We start with an antibody Fv set against acylphosphatase from Burkholderia lata.

Here is the target: MSRNELDERIETYYVRVRGVVQGVGFRHATVREAHALKLRGWVANLEDGTVEAMIQGSGAQIDRMLAWLRHGPPAARVTEVTFEERQTERRFERFQQQ

And here is the starting design: VH: QVQLQESGPGLVKPSETLSLTCTVSGFSITFDDWHWVRQAPGKGLEWLGVIGLRGRAYYNTPFTSRLTISVDTSKNQFSLKLSSVTAADTAVYYCARYREPNGFHWGQGTLVTVSS VL: EIVLTQSPDFQSVTPKEKVTITCRASQSVGSPLHWYQQKPDQSPKLLIKHASTLQSGIPSRFSGSGSGTDFTLTINSLEAEDAATYYCQQGDYFRFTFGQGTKLEIK

Structure prediction before any mutation:
Amino acid sequence: MSRNELDERIETYYVRVRGVVQGVGFRHATVREAHALKLRGWVANLEDGTVEAMIQGSGAQIDRMLAWLRHGPPAARVTEVTFEERQTERRFERFQQQ
Amino acid sequence: QVQLQESGPGLVKPSETLSLTCTVSGFSITFDDWHWVRQAPGKGLEWLGVIGLRGRAYYNTPFTSRLTISVDTSKNQFSLKLSSVTAADTAVYYCARYREPNGFHWGQGTLVTVSS
Amino acid sequence: EIVLTQSPDFQSVTPKEKVTITCRASQSVGSPLHWYQQKPDQSPKLLIKHASTLQSGIPSRFSGSGSGTDFTLTINSLEAEDAATYYCQQGDYFRFTFGQGTKLEIK
Repeated sequence: MSRNELDERIETYYVRVRGVVQGVGFRHATVREAHALKLRGWVANLEDGTVEAMIQGSGAQIDRMLAWLRHGPPAARVTEVTFEERQTERRFERFQQQ
Repeated sequence: QVQLQESGPGLVKPSETLSLTCTVSGFSITFDDWHWVRQAPGKGLEWLGVIGLRGRAYYNTPFTSRLTISVDTSKNQFSLKLSSVTAADTAVYYCARYREPNGFHWGQGTLVTVSS
Repeated sequence: EIVLTQSPDFQSVTPKEKVTITCRASQSVGSPLHWYQQKPDQSPKLLIKHASTLQSGIPSRFSGSGSGTDFTLTINSLEAEDAATYYCQQGDYFRFTFGQGTKLEIK
């Protein structure tokens, strides 16, 4: 019995990434990773120097993206990733940079 | 400075459940993924599984029916339970943090012996 | 699953000599490849990260190289304290594998 077969439910998470995460190609790399994982949503810079994202997909896809976000692209230095589930009926059609 | 310390019984009877806890200090458990790895006497390292930021666990294939990894955020701890143990489960059990680029950061390890 | 095969399994070596340990992956490794040293009764210790980057505090006699499927750990001038077992490791979030280990002993 595989505990990983609960993938059909679509979940949505708001994510905040802190550290040296702007000016290092973070958003571009996030879009590429999201496409590889077939996630939907968006990523943007905030004025306080952090990166925010909305990620939508299966639980396994979300777990893989959260793990990737802890390190980001090579030039980034991620110190914290926080996340919160959002209850929404909205379905994003793609993953876009801001 | 992240410190990881395994704790639990050093002796477990066959057919029973091996239960270990890893206490994390110096870092909030909610910001990383947490792993269990074991090493049978004289053998190599064997990855058992991981519990992620959302509390969902993923297991190495041979262990999917017997292994449970869980987290207790209020105690800053994560745990391993391995059911139906045999002598083949005798090993040093490590808890670990995995983070790029630095790979695994290991606890000290604890020997668990499965014997009557 | 990616299988990592190390060579040799065991080597008895003379101090001051050069030692080479290989790690071969069953398929190209897209994730970082790391090397660990483990001495008896101790936890593994990170030596080399990302195939070739020396971890802080590790003596410069250690070096790593390789990419894709073939990786090498080199100890240029072996010292007695280098007697240990060495492991390569790769993995992404859900699946991690280690080489079977290479044990080095001093003659």

Every structure is modelled, and every verdict on binding is a prediction drawn from it, not a measurement. Binder residues carry H: or L: for the heavy or light chain, numbered sequentially along each; target residues have no prefix.

At the centre, H:Arg54 forms salt bridges with Glu11 and Asp63, hydrogen-bonds to Tyr13 and the Gly59 backbone, and lies against Tyr13, Ile62, Leu66 and Phe83. Around it, H:Asp32 and H:Asp33 pair with Arg70, and L:Asp92 with Arg64.

## Design 1: H:Y58K

Our first mutant is H:Y58K, in CDR-H2, and predicted binding is diminished. The tyrosine hydrogen-bonds to Asp63. Lysine might seem a natural partner for that acid, but this complex cannot be placed reliably, so its contacts tell us little. We keep the starting design.

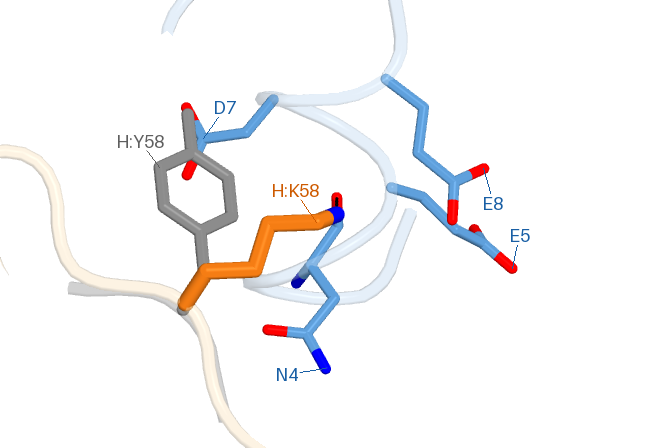
H:Y58K near Asn4, Glu5, Asp7 and Glu8, with the old binder overlaid on the new pose, the old side chain gray, the new orange and the target blue. Here and below, any dashes link polar atoms that lie close in one sampled model; the description keeps to bonds found in a majority of the models.

## Design 2: H:F31L, H:D33M and L:Y93G

If we introduce H:F31L and H:D33M in CDR-H1 with L:Y93G in CDR-L3, predicted binding improves greatly. H:Leu31 rests against Arg70, which phenylalanine only grazed. H:Met33 gives up the Arg70 salt bridge to lie across Asp63, Arg64 and Ala67. L:Gly93 trades tyrosine's contact with Asp63 for a backbone hydrogen bond to Arg64. The binder also repositions, and we cannot credit any change alone. This becomes the current lead.

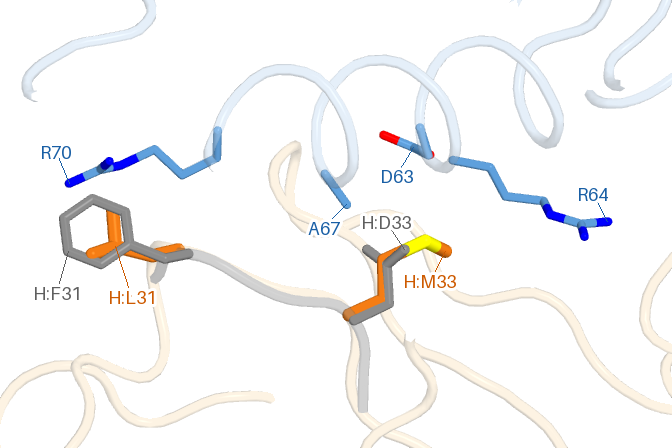
H:D33M and H:F31L beside Asp63, Arg64, Ala67 and Arg70, with the old binder overlaid on the new pose.

## Design 3: H:R54S

By the model's reckoning, H:R54S, in CDR-H2, makes a far weaker binder than the current lead. Serine hydrogen-bonds to Asp63, but arginine's salt bridges and hydrophobic contacts disappear, and the binder shifts. Charge and reach probably both matter here.

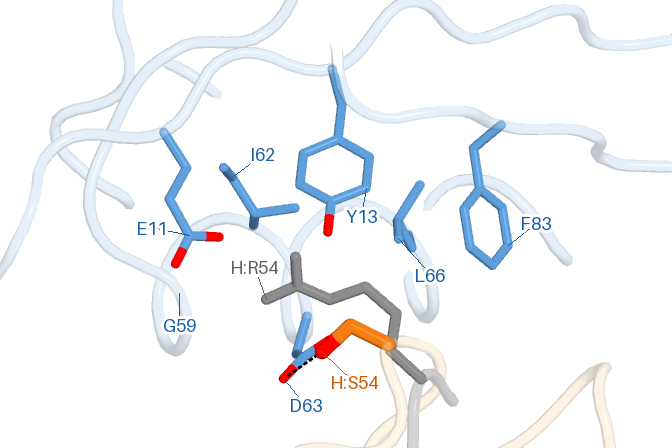
H:R54S among Glu11, Tyr13, Asp63 and Phe83.

## Design 4: H:Y59K

Our comment on H:Y59K, also in CDR-H2: it seems to hurt predicted binding. Tyrosine lies against Arg3 and hydrogen-bonds to it, while lysine finds no lasting partner. The H:Leu67 backbone lets go of Arg3 too.

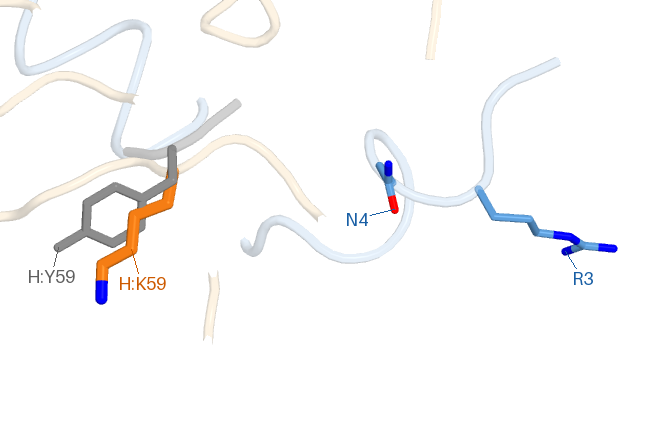
H:Y59K beside Arg3 and Asn4.

## Design 5: H:Y98L, H:N102Y and L:G91N

Now look at H:Y98L and H:N102Y in CDR-H3, with L:G91N in CDR-L3. The predicted call is reduced binding. Neither heavy position holds the target before or after, and L:Asn91 keeps glycine's backbone bond to Arg64. Elsewhere, H:Arg54 loses Ile62 and H:Tyr58 stops packing against Gly59, but we cannot assign blame.

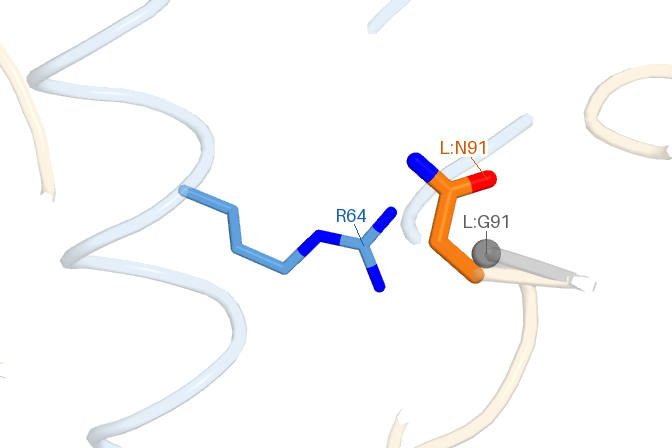
L:G91N beside Arg64.

## Design 6: L:P32R

Given L:P32R, in CDR-L1, the binder is expected to hold the target better. Proline has no stable contact, whereas arginine reaches Glu33 to form a salt bridge. That apparently outweighs sitting near the positive Arg64. We carry this change forward.

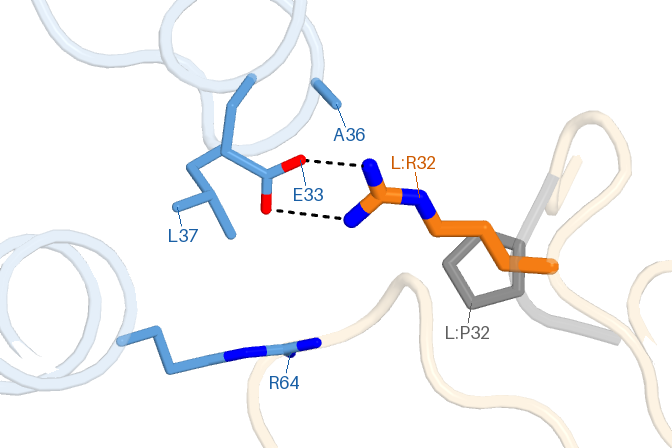
L:P32R with Glu33, Ala36, Leu37 and Arg64.

## Design 7: H:Y59E

In mutant H:Y59E, predicted binding is roughly preserved. Tyrosine's packing and hydrogen bond at Arg3 give way to similar contacts between glutamate and Ser2, perhaps a fair exchange, although framework bonds to Arg3 also go. The current lead keeps its tyrosine.

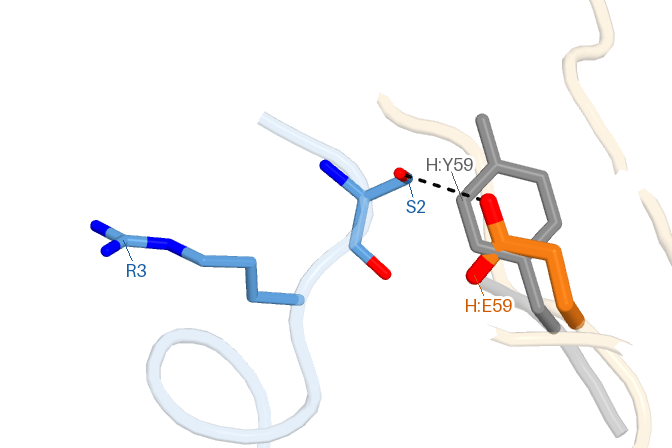
H:Y59E beside Ser2 and Arg3.

## Design 8: H:R54G

If we introduce H:R54G, modelled binding weakens. With no side chain, glycine abandons the whole network around Glu11, Tyr13 and Asp63. This again points to arginine's charge and length, though the contacts leave unclear why serine costs more.

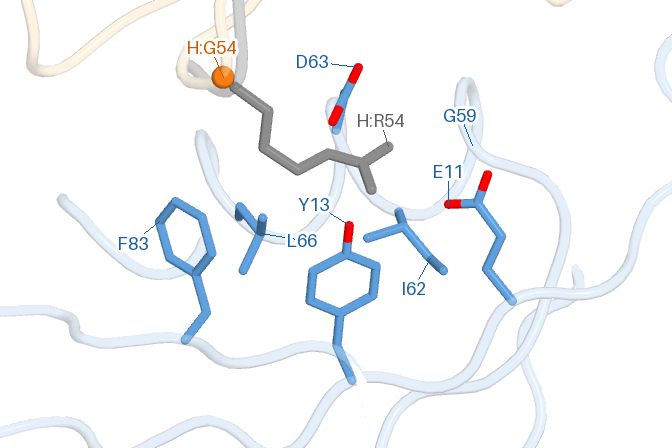
H:R54G among Glu11, Tyr13, Asp63 and Leu66.

## Design 9: H:G52H

The model rates H:G52H, in CDR-H2, a much weaker binder than the current lead. Glycine just brushes Asp63; histidine presses against it. The binder moves, and H:Met33 loses Asp63 and Arg64. There is probably too little room for a ring.

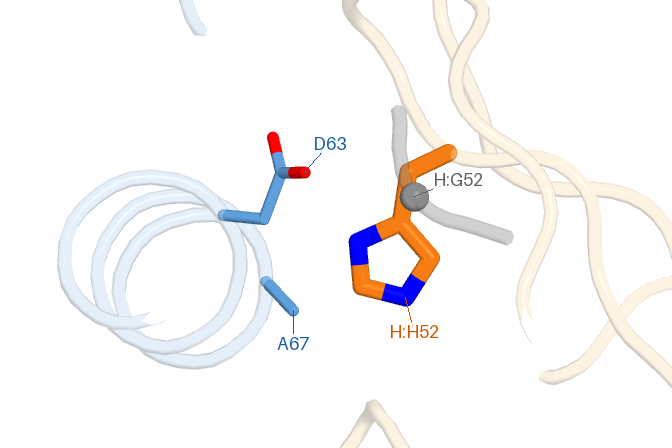
H:G52H beside Asp63 and Ala67.

## Design 10: L:F94Q

As for L:F94Q, in CDR-L3, it seems not to matter for predicted binding. Glutamine sits against Ala60 as phenylalanine does, suggesting that this contact needs no aromatic ring. We stay with phenylalanine.

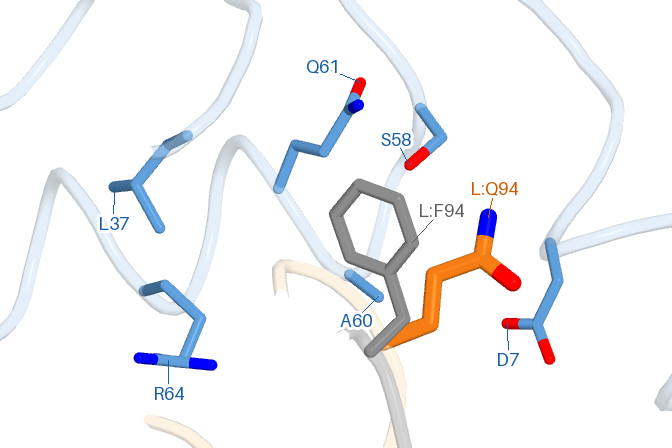
L:F94Q near Ala60, Gln61 and Arg64.

## Design 11: H:M33E

We turn to H:M33E, in CDR-H1, and the prediction is reduced binding. Glutamate keeps methionine's contacts with Arg64 and Ala67 and adds a salt bridge to Arg64, but loses Asp63. Placing a charge beside that acid may cost more than the bridge returns.

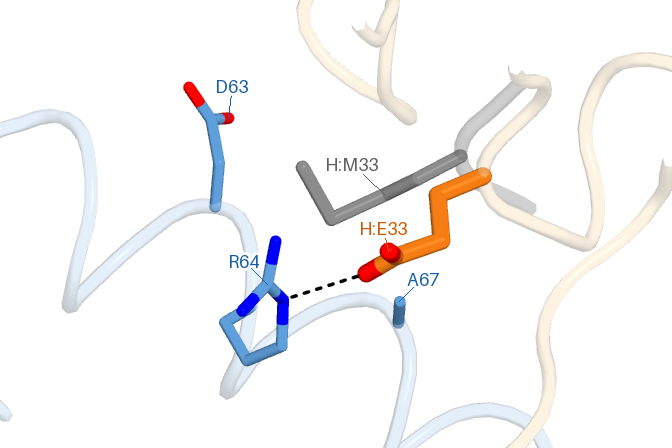
H:M33E with Asp63, Arg64 and Ala67.

## Design 12: L:D92A

Give the binder L:D92A, in CDR-L3, and it is predicted to bind slightly better. By now the aspartate has lost its original salt bridge and only skims Ala36, Lys38 and Arg64. Alanine just skims Arg64, so the contacts offer no clear explanation. The change joins the current lead.

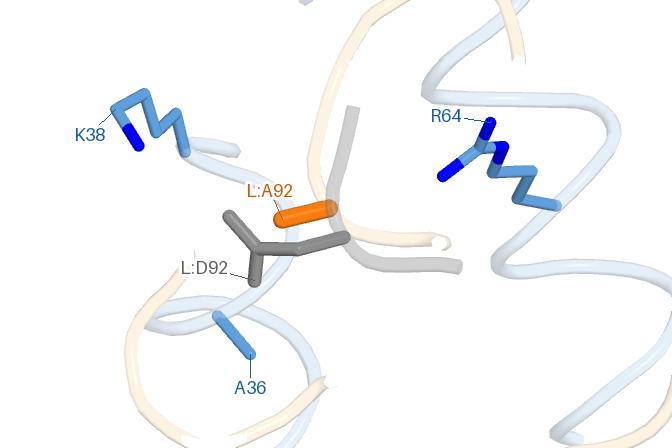
L:D92A near Ala36, Lys38 and Arg64.

## Design 13: H:I29R

With mutant H:I29R, in CDR-H1, computed binding is diminished. Neither residue engages the target consistently, yet nearby H:Leu31 comes off Arg70. Isoleucine may support the loop's shape in a way that a long, charged side chain cannot.

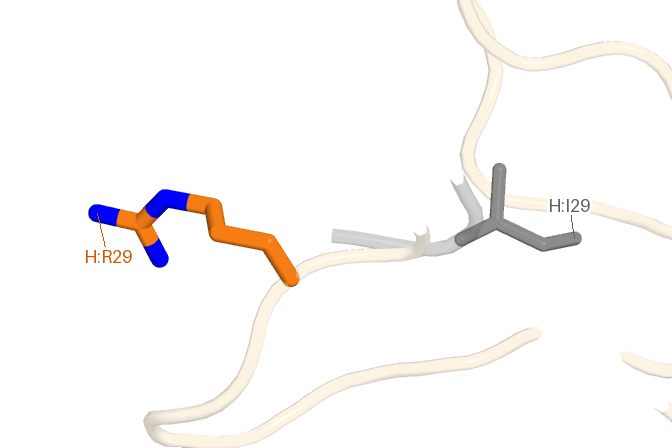
H:I29R, with the old binder overlaid on the new pose and no target residue near enough to draw.

## Design 14: H:Y59Q

If H:Y59Q goes in, binding is expected to weaken. In the current lead's model, tyrosine has no persistent target contact, and glutamine gains none. Neighbouring H:Tyr58 loses its hold on Gly59, so the effect may be indirect.

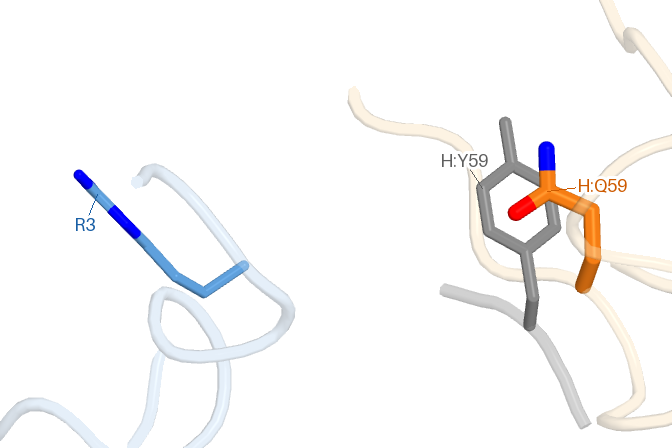
H:Y59Q near Arg3.

## Design 15: L:R95P

By the model's estimate, L:R95P, in CDR-L3, binds slightly more strongly than the current lead. Arginine only grazes Asn4, and proline makes no firm contact. However, L:Phe94 now leans on Arg64, and a backbone bond to Arg64 passes from L:Gly93 to L:Ala92. Proline may settle the loop, and we keep it.

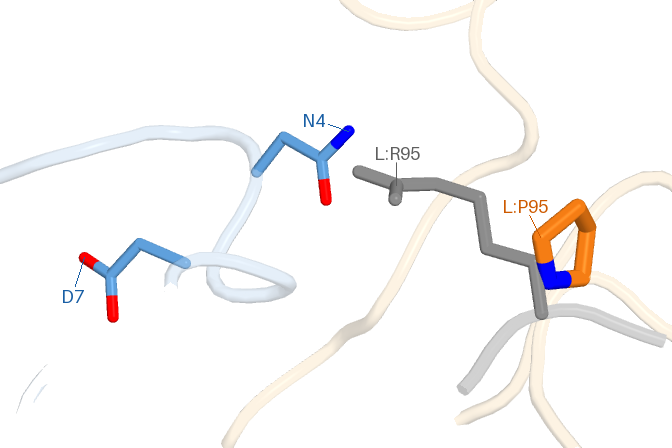
L:R95P near Asn4 and Asp7.

## Design 16: H:R99G

Our note on H:R99G, in CDR-H3: it seems to make little difference to predicted binding. Arginine rests on His71, which glycine scarcely reaches, while H:Glu100 gains contact with Arg64. The His71 packing appears dispensable or offset. The current lead stands.

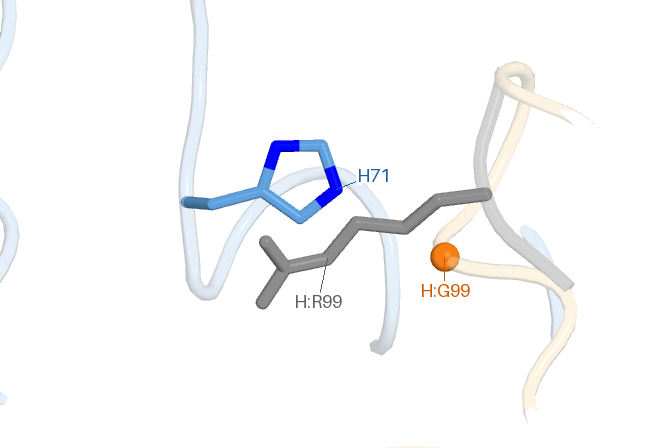
H:R99G beside His71.

## What the target asks of a binder

The best overall is design 15, predicted to bind far better than the start. It carries H:F31L, H:D33M, L:P32R, L:D92A, L:Y93G and L:R95P.

Here is its sequence: VH: QVQLQESGPGLVKPSETLSLTCTVSGFSITLDMWHWVRQAPGKGLEWLGVIGLRGRAYYNTPFTSRLTISVDTSKNQFSLKLSSVTAADTAVYYCARYREPNGFHWGQGTLVTVSS VL: EIVLTQSPDFQSVTPKEKVTITCRASQSVGSRLHWYQQKPDQSPKLLIKHASTLQSGIPSRFSGSGSGTDFTLTINSLEAEDAATYYCQQGAGFPFTFGQGTKLEIK

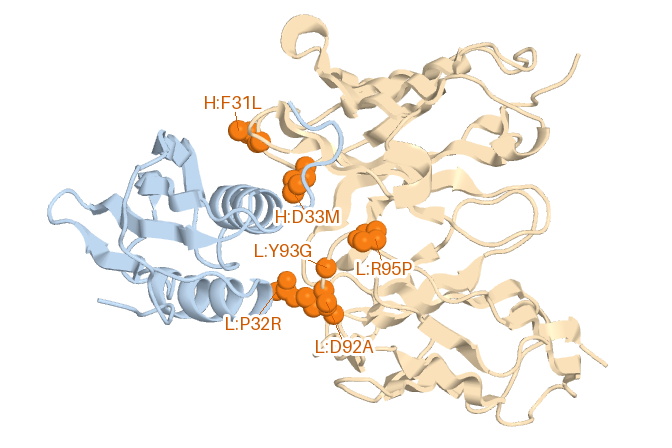
The whole final complex, with the target pale blue, the binder pale orange and side chains that differ from the start as orange spheres.

The predictions favor an interface anchored by CDR-H2: long, positive H:Arg54 spanning Glu11, Asp63 and the adjoining hydrophobic patch, aromatic H:Tyr58 bonding to Asp63, and tiny H:Gly52 leaving room. They favor nonpolar H:Leu31 on Arg70 and H:Met33 across Asp63, Arg64 and Ala67, together with L:Gly93, though that gain belongs to the group. On the light chain, they prefer positive L:Arg32 facing Glu33 and, modestly, L:Ala92 and L:Pro95 in a loop whose backbone meets Arg64.

There is latitude at L:Phe94 and H:Arg99, while H:Tyr59 tolerates glutamate but fares worse as lysine or glutamine. The predictions argue against shortening H:Arg54, adding bulk at H:Gly52, or putting the charges we have seen in place of H:Ile29, H:Met33 or H:Tyr58.